# A minibinder on the helical face of a phosphotransfer protein

The surface covered by this binder lay mostly along the helices of a histidine-containing phosphotransfer protein from malvids. It offered exposed leucine, phenylalanine, valine and methionine side chains, bordered by polar and charged ones. All structures and binding outcomes here were predicted by computation, and none was measured in an experiment.

Target sequence: MESKHVHEQIAAMRQSFFNEEVLNENFSQLEQLEGKDNPNFVEEVFTMYLRDSIAFLETIEEAMKTIPIDSTKMDSILHQLKGSSASVGANKVLKEVNKTRQVLGKGNLERTKASILELRKEYDNFKAKLEPYFQI

Starting minibinder, 69 residues: SISAESINRQVRKFVYPDPERRPLPYFLIELYISEDPEEEYREIAASIEDPEILEIFREIWEELKREAQ

In silico complex, binder last:
């Protein structure tokens, strides 16, 4: 009985992520990869994604301290973060990555710094929403 | 066609990789999600700058194709 209630809460949380566009349909495709021999597959990929994403963000933030900025290196890392975010369906993070790549390509340093702060904020929001879902 | 089970097995090898192999699990997920895995493979392979990663990705692709037969 209590187990049924917890499952209903988890399902409601999941639906809210789609309704709020935090996740997109690629997350549903990721769930289809989960099998009997690895029932924690999605959680493992999520854990990997959060670890990799923070490492990318830290590298980008450190690269912003170098004068002149190495925009090629930054875009390469953003491209990787775009790919990983798309793969797991992290929709809002993906949108912020795309905005940061756009601004970086235009060469406006102050707008790029602002966009990276917004990207970090969106990553933090994503993590804060998804960790309770997997830990329940 | 390439199965979820085959992709899952390959992805699990790289969930906790050293940093140099970090992109591989995401490439494999991209192959599964793609409506055209052959075209997606070519696009991903063309994007890989690290020759060691490219060779590993090619080897995995051949294994996935073999298992799909």
């Amino acid at each position: 009985m209590e187990s049924k209630h917890v499952h209903e809460q988890i399902a409601a949380m999941r639906q809210s992520f789609f309704n709020e566009e935090v996740l997109n349909e690629n997350f549903s495709q990721l769930e289809q990869l989960e099998g009997k021999d690895n029932p924690n597959f999605v959680e493992e990929v999520f854990t990997m994604y959060l670890r990799d994403s923070i490492a990318f963000l830290e590298t980008i933030e450190e690269a912003m301290k170098t004068i002149p900025i190495d925009s090629t290196k930054m875009d390469s890392i953003l491209h990787q973060l775009k790919g990983s975010s798309a793969s797991v369906g992290a929709n809002k993070v993906l949108k912020e990555v795309n905005k940061t790549r756009q601004v970086l390509g235009k060469g406006n340093l102050e707008r790029t710094k602002a966009s990276i702060l917004e990207l970090r904020k969106e990553y933090d929001n994503f993590k804060a929403k998804l960790e309770p879902y997997f830990q329940i | 066609s390439i199965s979820a089970e085959s992709i899952n097995r390959q992805v699990r090898k790289f969930v906790y990789p050293d940093p140099e192999r970090r992109p591989l699990p995401y490439f494999l997920i991209e192959l599964y999600i793609s409506e055209d895995p052959e075209e997606e493979y070519r696009e991903i392979a063309a994007s890989i700058e690290d020759p060691e990663i490219l060779e590993i990705f090619r080897e995995i692709w051949e294994e996935l194709k073999r298992e799909a037969q």

At the start, the binder's first helix lay across target Leu33 and Phe41, and the following loop passed target Glu44, Met48 and Arg51. Its second helix ran from target Asp52, past Ser84 and Ser87, to Asn26 and Gln29. Each candidate carried one or more swaps and was compared with the working design, the best design up to that point.

## Around target Leu33

Our model suggested that Ile7→Gln greatly hindered recognition of the target. Binder Ile7, in the first helix, had rested against target Leu33, and with glutamine the binder could not be placed reliably. A polar amide is a poor partner for leucine, so the loss of a hydrophobic contact was a plausible cause.

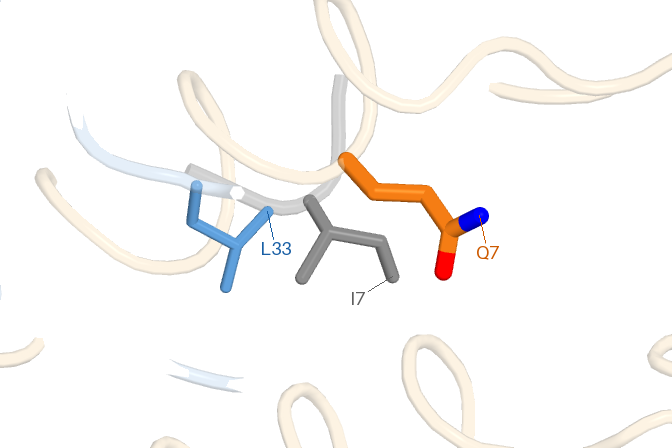
Ile7→Gln beside target Leu33, with the old side chain in gray, the new one in orange and the target residue in blue. Throughout, dashed lines are the polar contacts of just the one model drawn; the text follows the consensus of the predictions, so the two can differ.

The predicted interaction of the Tyr32→Pro candidate lost much strength against the working design. Binder Tyr32, in the second helix, had covered target Gln32 and Leu33, and the candidate had no dependable binding position. Proline removes both the aromatic ring and a backbone hydrogen bond donor, so packing and helix shape may both have suffered.

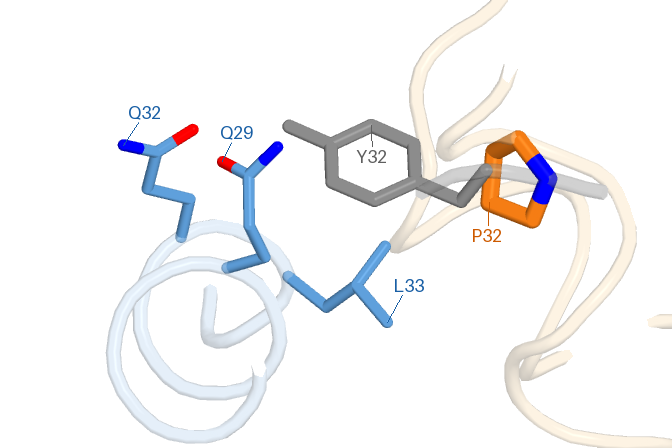
Tyr32→Pro, laid onto the earlier design's pose, with target Gln29, Gln32 and Leu33.

Edited by Tyr32→Met, the binder was expected to bind far less strongly. Methionine kept target Leu33 but traded Gln32 for Gln29. Although new contacts appeared along the second helix, binder Ala4 left target Leu33, and binder Asn8 and Arg12 left target Phe41. Since methionine suits helices, this pointed to a need for the tyrosine side chain itself.

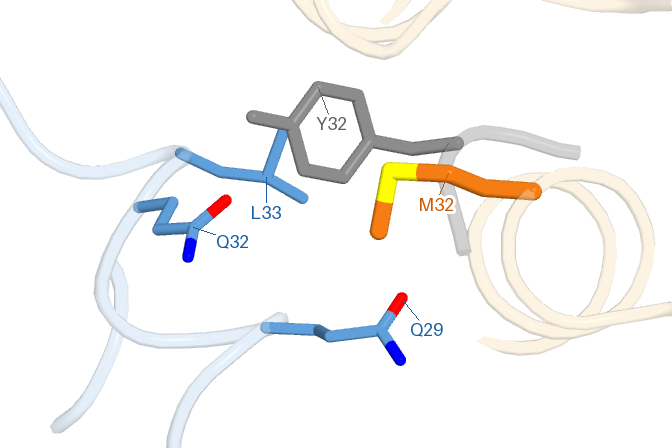
Tyr32→Met with target Gln29, Gln32 and Leu33.

## The loop and the second helix

The Tyr16→Met candidate was predicted to bind about as strongly, and it was not kept. In the binder's loop, Tyr16 had only grazed target Thr47 and Arg51, and methionine found no lasting partner. There was apparently little to lose here, even though binder Tyr32 also slipped off target Gln32.

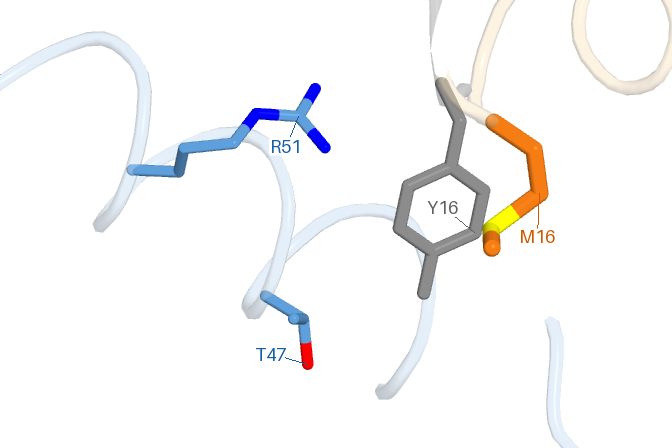
Tyr16→Met near target Thr47 and Arg51.

The computed effect of Ile29→Thr on binding, judged against the working design, was a large reduction. From the second helix, binder Ile29 had nestled among target Leu30, Leu33, Val45 and Ser87. With threonine, no trustworthy complex emerged. Threonine branches like isoleucine but is smaller and carries a hydroxyl, which probably suited this mostly nonpolar site poorly.

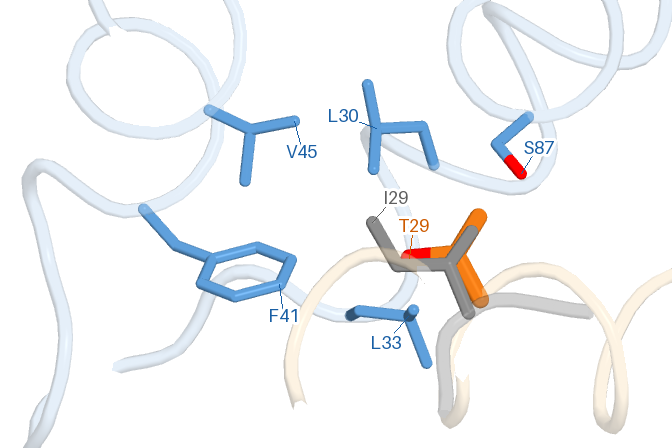
Ile29→Thr among target Leu30, Leu33, Phe41, Val45 and Ser87.

Our model suggested that Val15→Ile enhanced recognition of the target, and this candidate became the working design. Both versions of the loop residue leaned on target Glu44 and Met48 and made a backbone hydrogen bond to target Arg51. The extra carbon may have filled the space more snugly, but the unchanged contacts did not explain the gain.

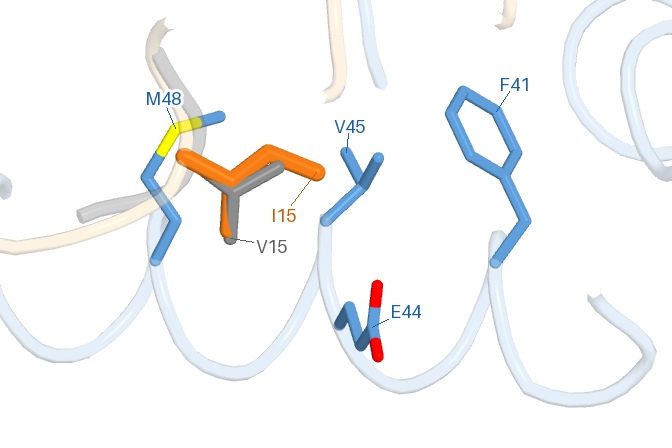
Val15→Ile with target Phe41, Glu44, Val45 and Met48.

The modelled interaction of the Arg22→Lys/Glu30→Ser/Tyr32→Arg candidate lost a great deal of strength. All three swaps lay in the second helix. Lysine stayed against target Asp52 and Phe56 but lacked arginine's salt bridge to Asp52. Serine made a hydrogen bond to target Ser87, which glutamate had only brushed, and binder Arg32 kept target Leu33 while losing Gln32. The missing salt bridge or the missing ring could have been responsible, but their effects were not separated.

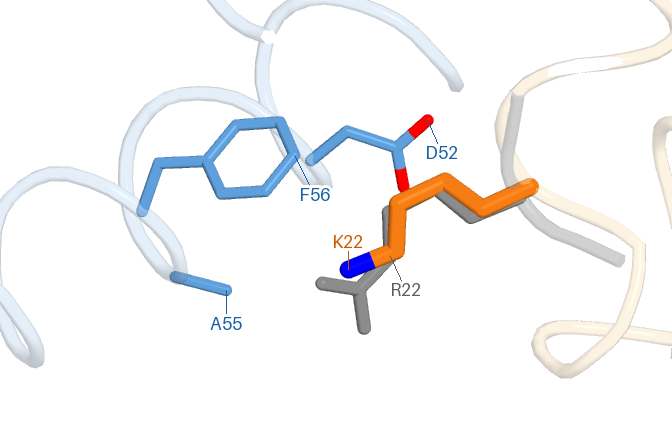
Arg22→Lys with target Asp52, Ala55 and Phe56.

When Ile29→Thr was tried again, now alongside binder Ile15, the design was predicted to bind far less strongly. Isoleucine had been touching target Leu30, Leu33 and Ser87, and threonine again left the binder's placement uncertain. The altered loop evidently did not compensate.

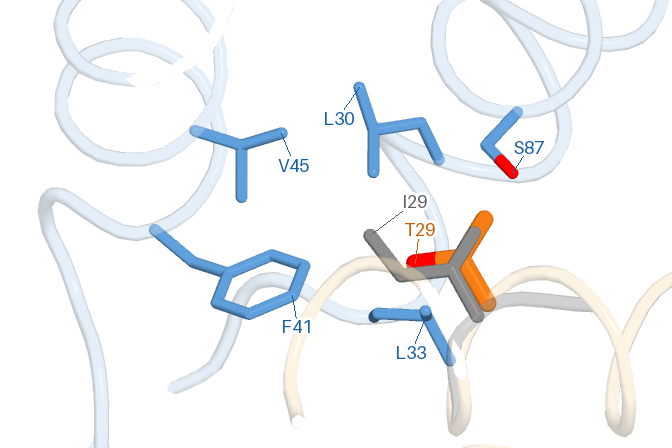
Ile29→Thr with the surrounding target residues Leu30, Leu33, Phe41, Val45 and Ser87.

## The first helix and the start of the second

The Asn8→Ala candidate was expected to bind about as strongly, and the working design stood. Alanine kept the first helix's contact with target Phe41 but gave up asparagine's hydrogen bond to the backbone of target Leu33. Meanwhile, binder Arg12 left target Asn38 and formed a salt bridge with target Glu44. The hydrogen bond was perhaps worth little, or such adjustments offset its loss.

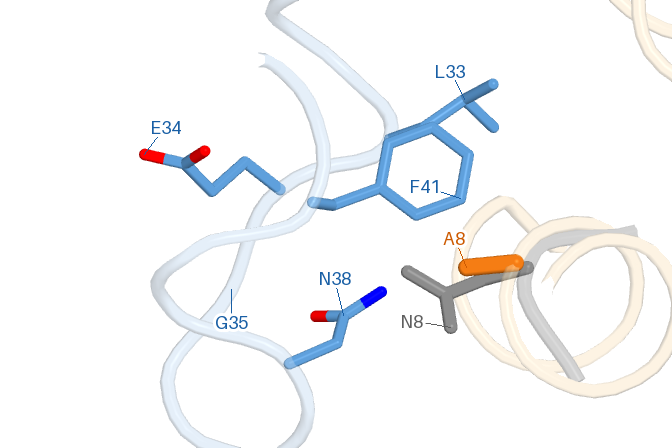
Asn8→Ala with target Leu33, Glu34, Gly35, Asn38 and Phe41.

The predicted effect of Pro17→Gly/Pro23→Arg/Glu67→Ala on binding was an improvement, and all three swaps entered the working design. Early in the second helix, binder Pro23 had lacked a steady partner, whereas the long arginine reached target Gln80, lay against it and formed a hydrogen bond. Gly17 in the loop lost proline's faint touch on target Arg51, and position 67, in the fourth helix, engaged the target in neither form. Binder Ile15 also gained target Val45 while losing its backbone bond to Arg51. The new arginine contact was an attractive explanation, but no candidate isolated it.

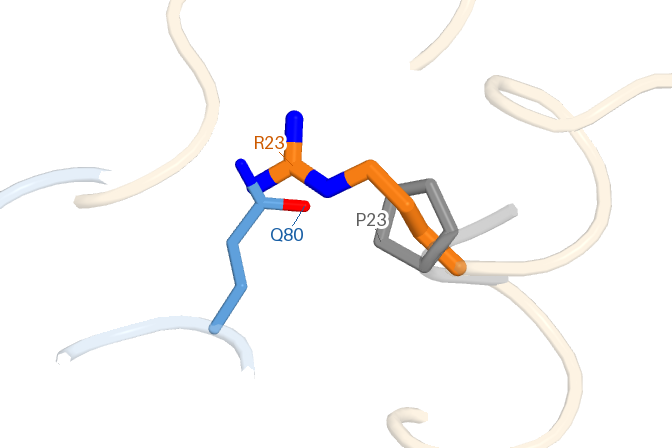
Pro23→Arg beside target Gln80.

Our model suggested that Asn8→Ala/Val11→Ala/Glu20→Pro left recognition about the same, and the swaps were not carried forward. Both alanines in the first helix still met target Phe41, and Ala8 touched target Leu33 in place of the old hydrogen bond. Binder position 20, in the second helix, had no regular partner before or after. Binder Arg12 gained target Phe41 and a salt bridge to Glu44, possibly balancing losses that included the hydrogen bond from binder Arg23 to target Gln80.

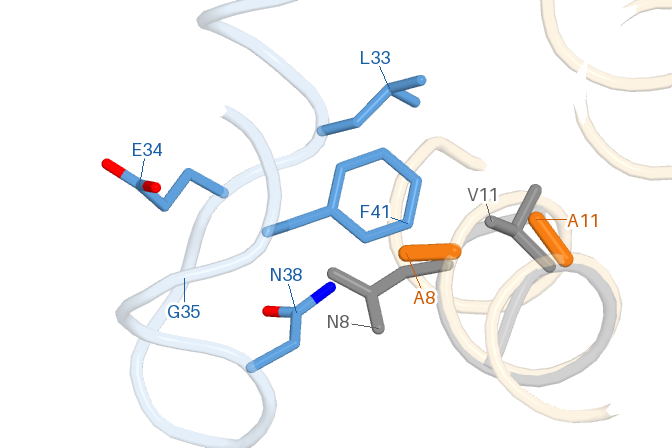
Asn8→Ala/Val11→Ala with target Leu33, Asn38 and Phe41.

The computed interaction of the Ile7→Val candidate roughly kept the strength of the working design, which stayed in place. Though shorter, valine still reached target Leu33. Set beside the glutamine result, this implied that nonpolar character mattered more here than exact size. Binder Arg23 again lost its hydrogen bond to target Gln80 without evident cost, a reason not to credit the earlier gain to that bond alone.

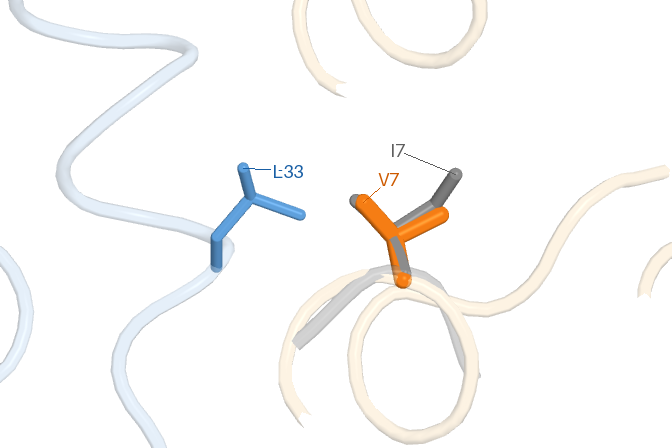
Ile7→Val beside target Leu33.

## Around target Met48 and Ser87

With Tyr26→Glu, the binder was predicted to hold the target far less strongly. From the second helix, binder Tyr26 had contacted target Met48, Tyr49, Asp52, Ser84 and Ser87, with hydrogen bonds to Asp52 and the backbone of Tyr49. The glutamate candidate could not be positioned with confidence. The swap probably both stripped away the ring's packing and brought a negative charge toward an acidic residue.

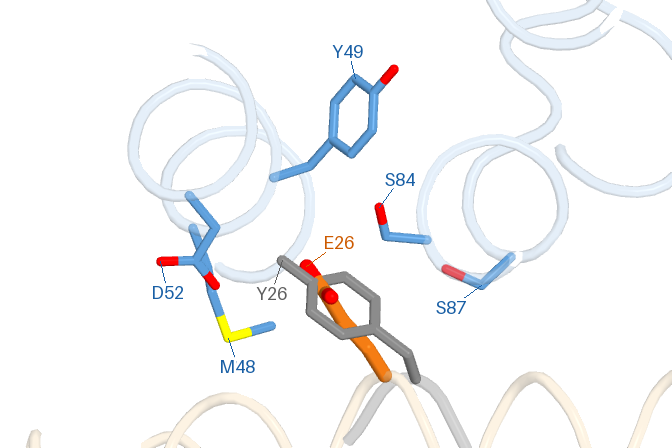
Tyr26→Glu among target Met48, Tyr49, Asp52, Ser84 and Ser87.

The Asn8→Ala/Val11→Ala/Pro25→Ala candidate bound about as strongly in the prediction and was set aside. Binder Ala8 again lacked asparagine's hydrogen bond but met target Leu33 and Phe41, while Ala11 retained valine's contact with Phe41. In the second helix, Ala25 sat against target Met48 as proline had. Small nonpolar side chains seemed sufficient at these positions.

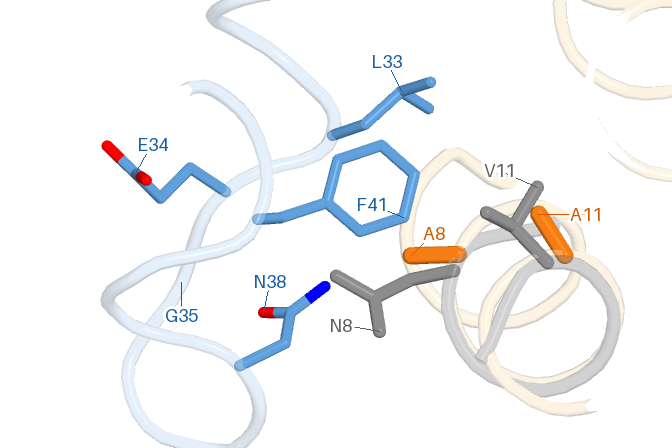
Asn8→Ala/Val11→Ala near target Leu33, Glu34, Gly35, Asn38 and Phe41.

The modelled effect of Tyr26→Val/Glu30→His/Tyr32→Ile on binding was a steep reduction. No reliable arrangement was found, so the new side chains' contacts were unknown. Binder Glu30 had only skimmed target Gly83 and Ser87. By contrast, Tyr26 had occupied the site beside target Met48 and Asp52, and Tyr32 had covered target Leu33 and hydrogen-bonded to target Gln32. Losing the tyrosines was the likelier cause, given the earlier single swaps, although histidine could have contributed.

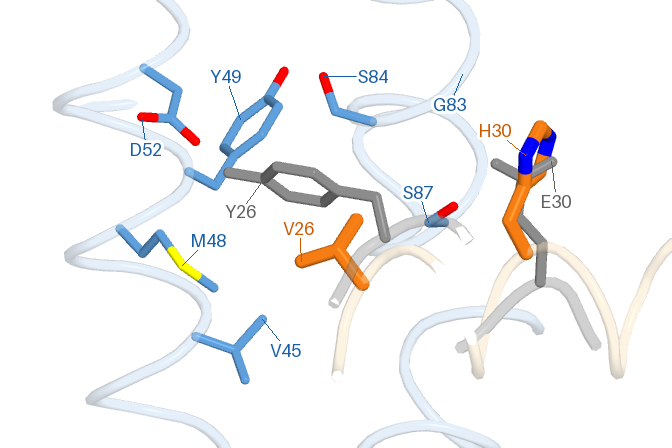
Tyr26→Val/Glu30→His with target Met48, Tyr49, Asp52, Gly83, Ser84 and Ser87.

Our model suggested that Tyr16→Gln/Arg22→Val/Ile33→Leu severely hindered recognition. By now, binder Tyr16 lay against target Glu44 and formed a hydrogen bond with it, whereas glutamine scarcely reached it. Val22 touched target Asp52 but lost arginine's salt bridge and its packing against target Met48 and Arg51. Leucine at binder position 33 preserved the contacts with target Asn26, Gln29 and Ser87. Binder Tyr26 also lost its bond to the target backbone. As with the lysine candidate, the missing salt bridge was a suspect, though only one of several.

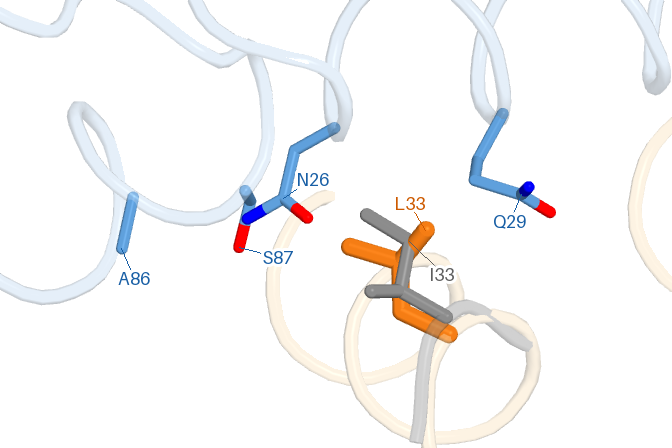
Ile33→Leu with target Asn26, Gln29, Ala86 and Ser87.

## Along the first helix

The predicted interaction of the Ile7→Phe/Asn8→Phe/Glu30→Ile candidate fell far below the strength of the working design. Both rings touched target Leu33 and Phe41, Phe8 also reached target Asn38, and Ile30 settled against target Ser87. However, asparagine's hydrogen bond disappeared, and binder Ala4, Arg12 and Ile15 lost target Leu33, Asn38 and Glu44, respectively. The bulky rings may have displaced their neighbours, making new contacts at the expense of the overall fit.

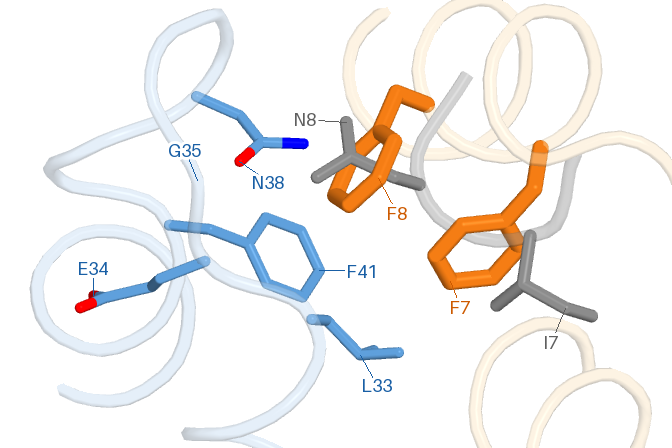
Ile7→Phe/Asn8→Phe with target Leu33, Asn38 and Phe41.

The Gln10→Asn candidate was expected to bind about as strongly and was not adopted. Neither amide made a persistent contact with the target, which probably explained the tolerance. Nearby, binder Arg12 gained a hydrogen bond to target Asn38 and a salt bridge to target Glu44, with no clear benefit.

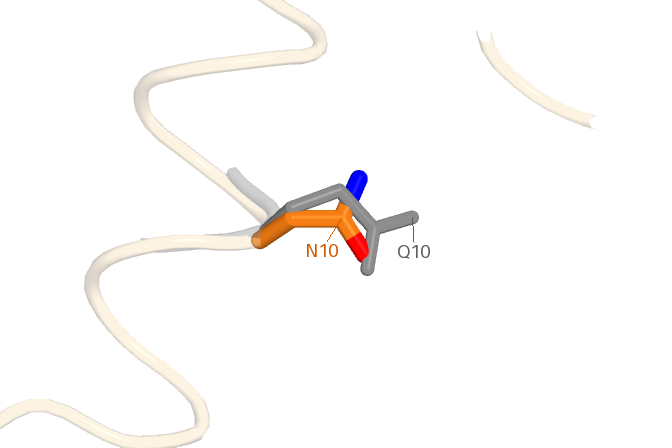
Gln10→Asn, with no target residue close enough to be drawn.

## The whole interface

The best design overall carried Val15→Ile/Pro17→Gly/Pro23→Arg/Glu67→Ala. It fared far better than the starting design in the predictions, and its interface was modelled with confidence.

Final sequence: SISAESINRQVRKFIYGDPERRRLPYFLIELYISEDPEEEYREIAASIEDPEILEIFREIWEELKRAAQ

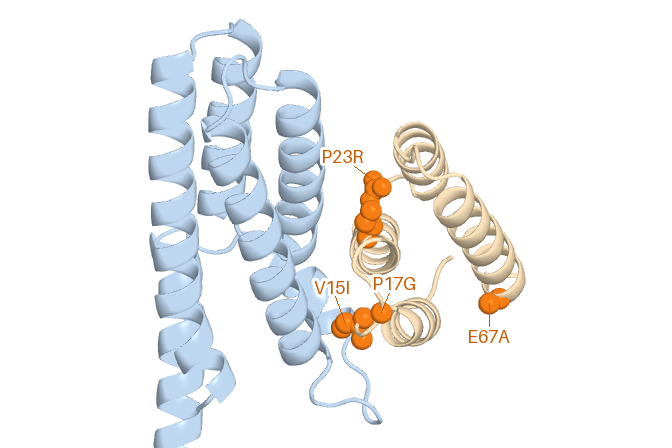
The final complex, with the target in pale blue, the binder in pale orange and the side chains that differ from the start as orange spheres.

The predictions favored an interface carried by binder Tyr26, Ile29 and Tyr32. The tyrosines supplied broad packing surfaces and hydrogen bonds near target Asp52 and Gln32, while the isoleucine covered the nonpolar patch at target Leu30, Leu33 and Val45. They also favored isoleucine or valine at binder position 7 and isoleucine over valine at 15. Arginine at binder positions 22 and 23, facing target Asp52 and Gln80, had support only from combined swaps, the latter together with Gly17 and Ala67. Binder positions 8, 11 and 25 tolerated alanine.

The changes to avoid, according to the predictions, were polar side chains at binder positions 7 and 29, replacement of Tyr26 or Tyr32 and, less certainly, loss of the Arg22 salt bridge or large aromatic rings at 7 and 8 together.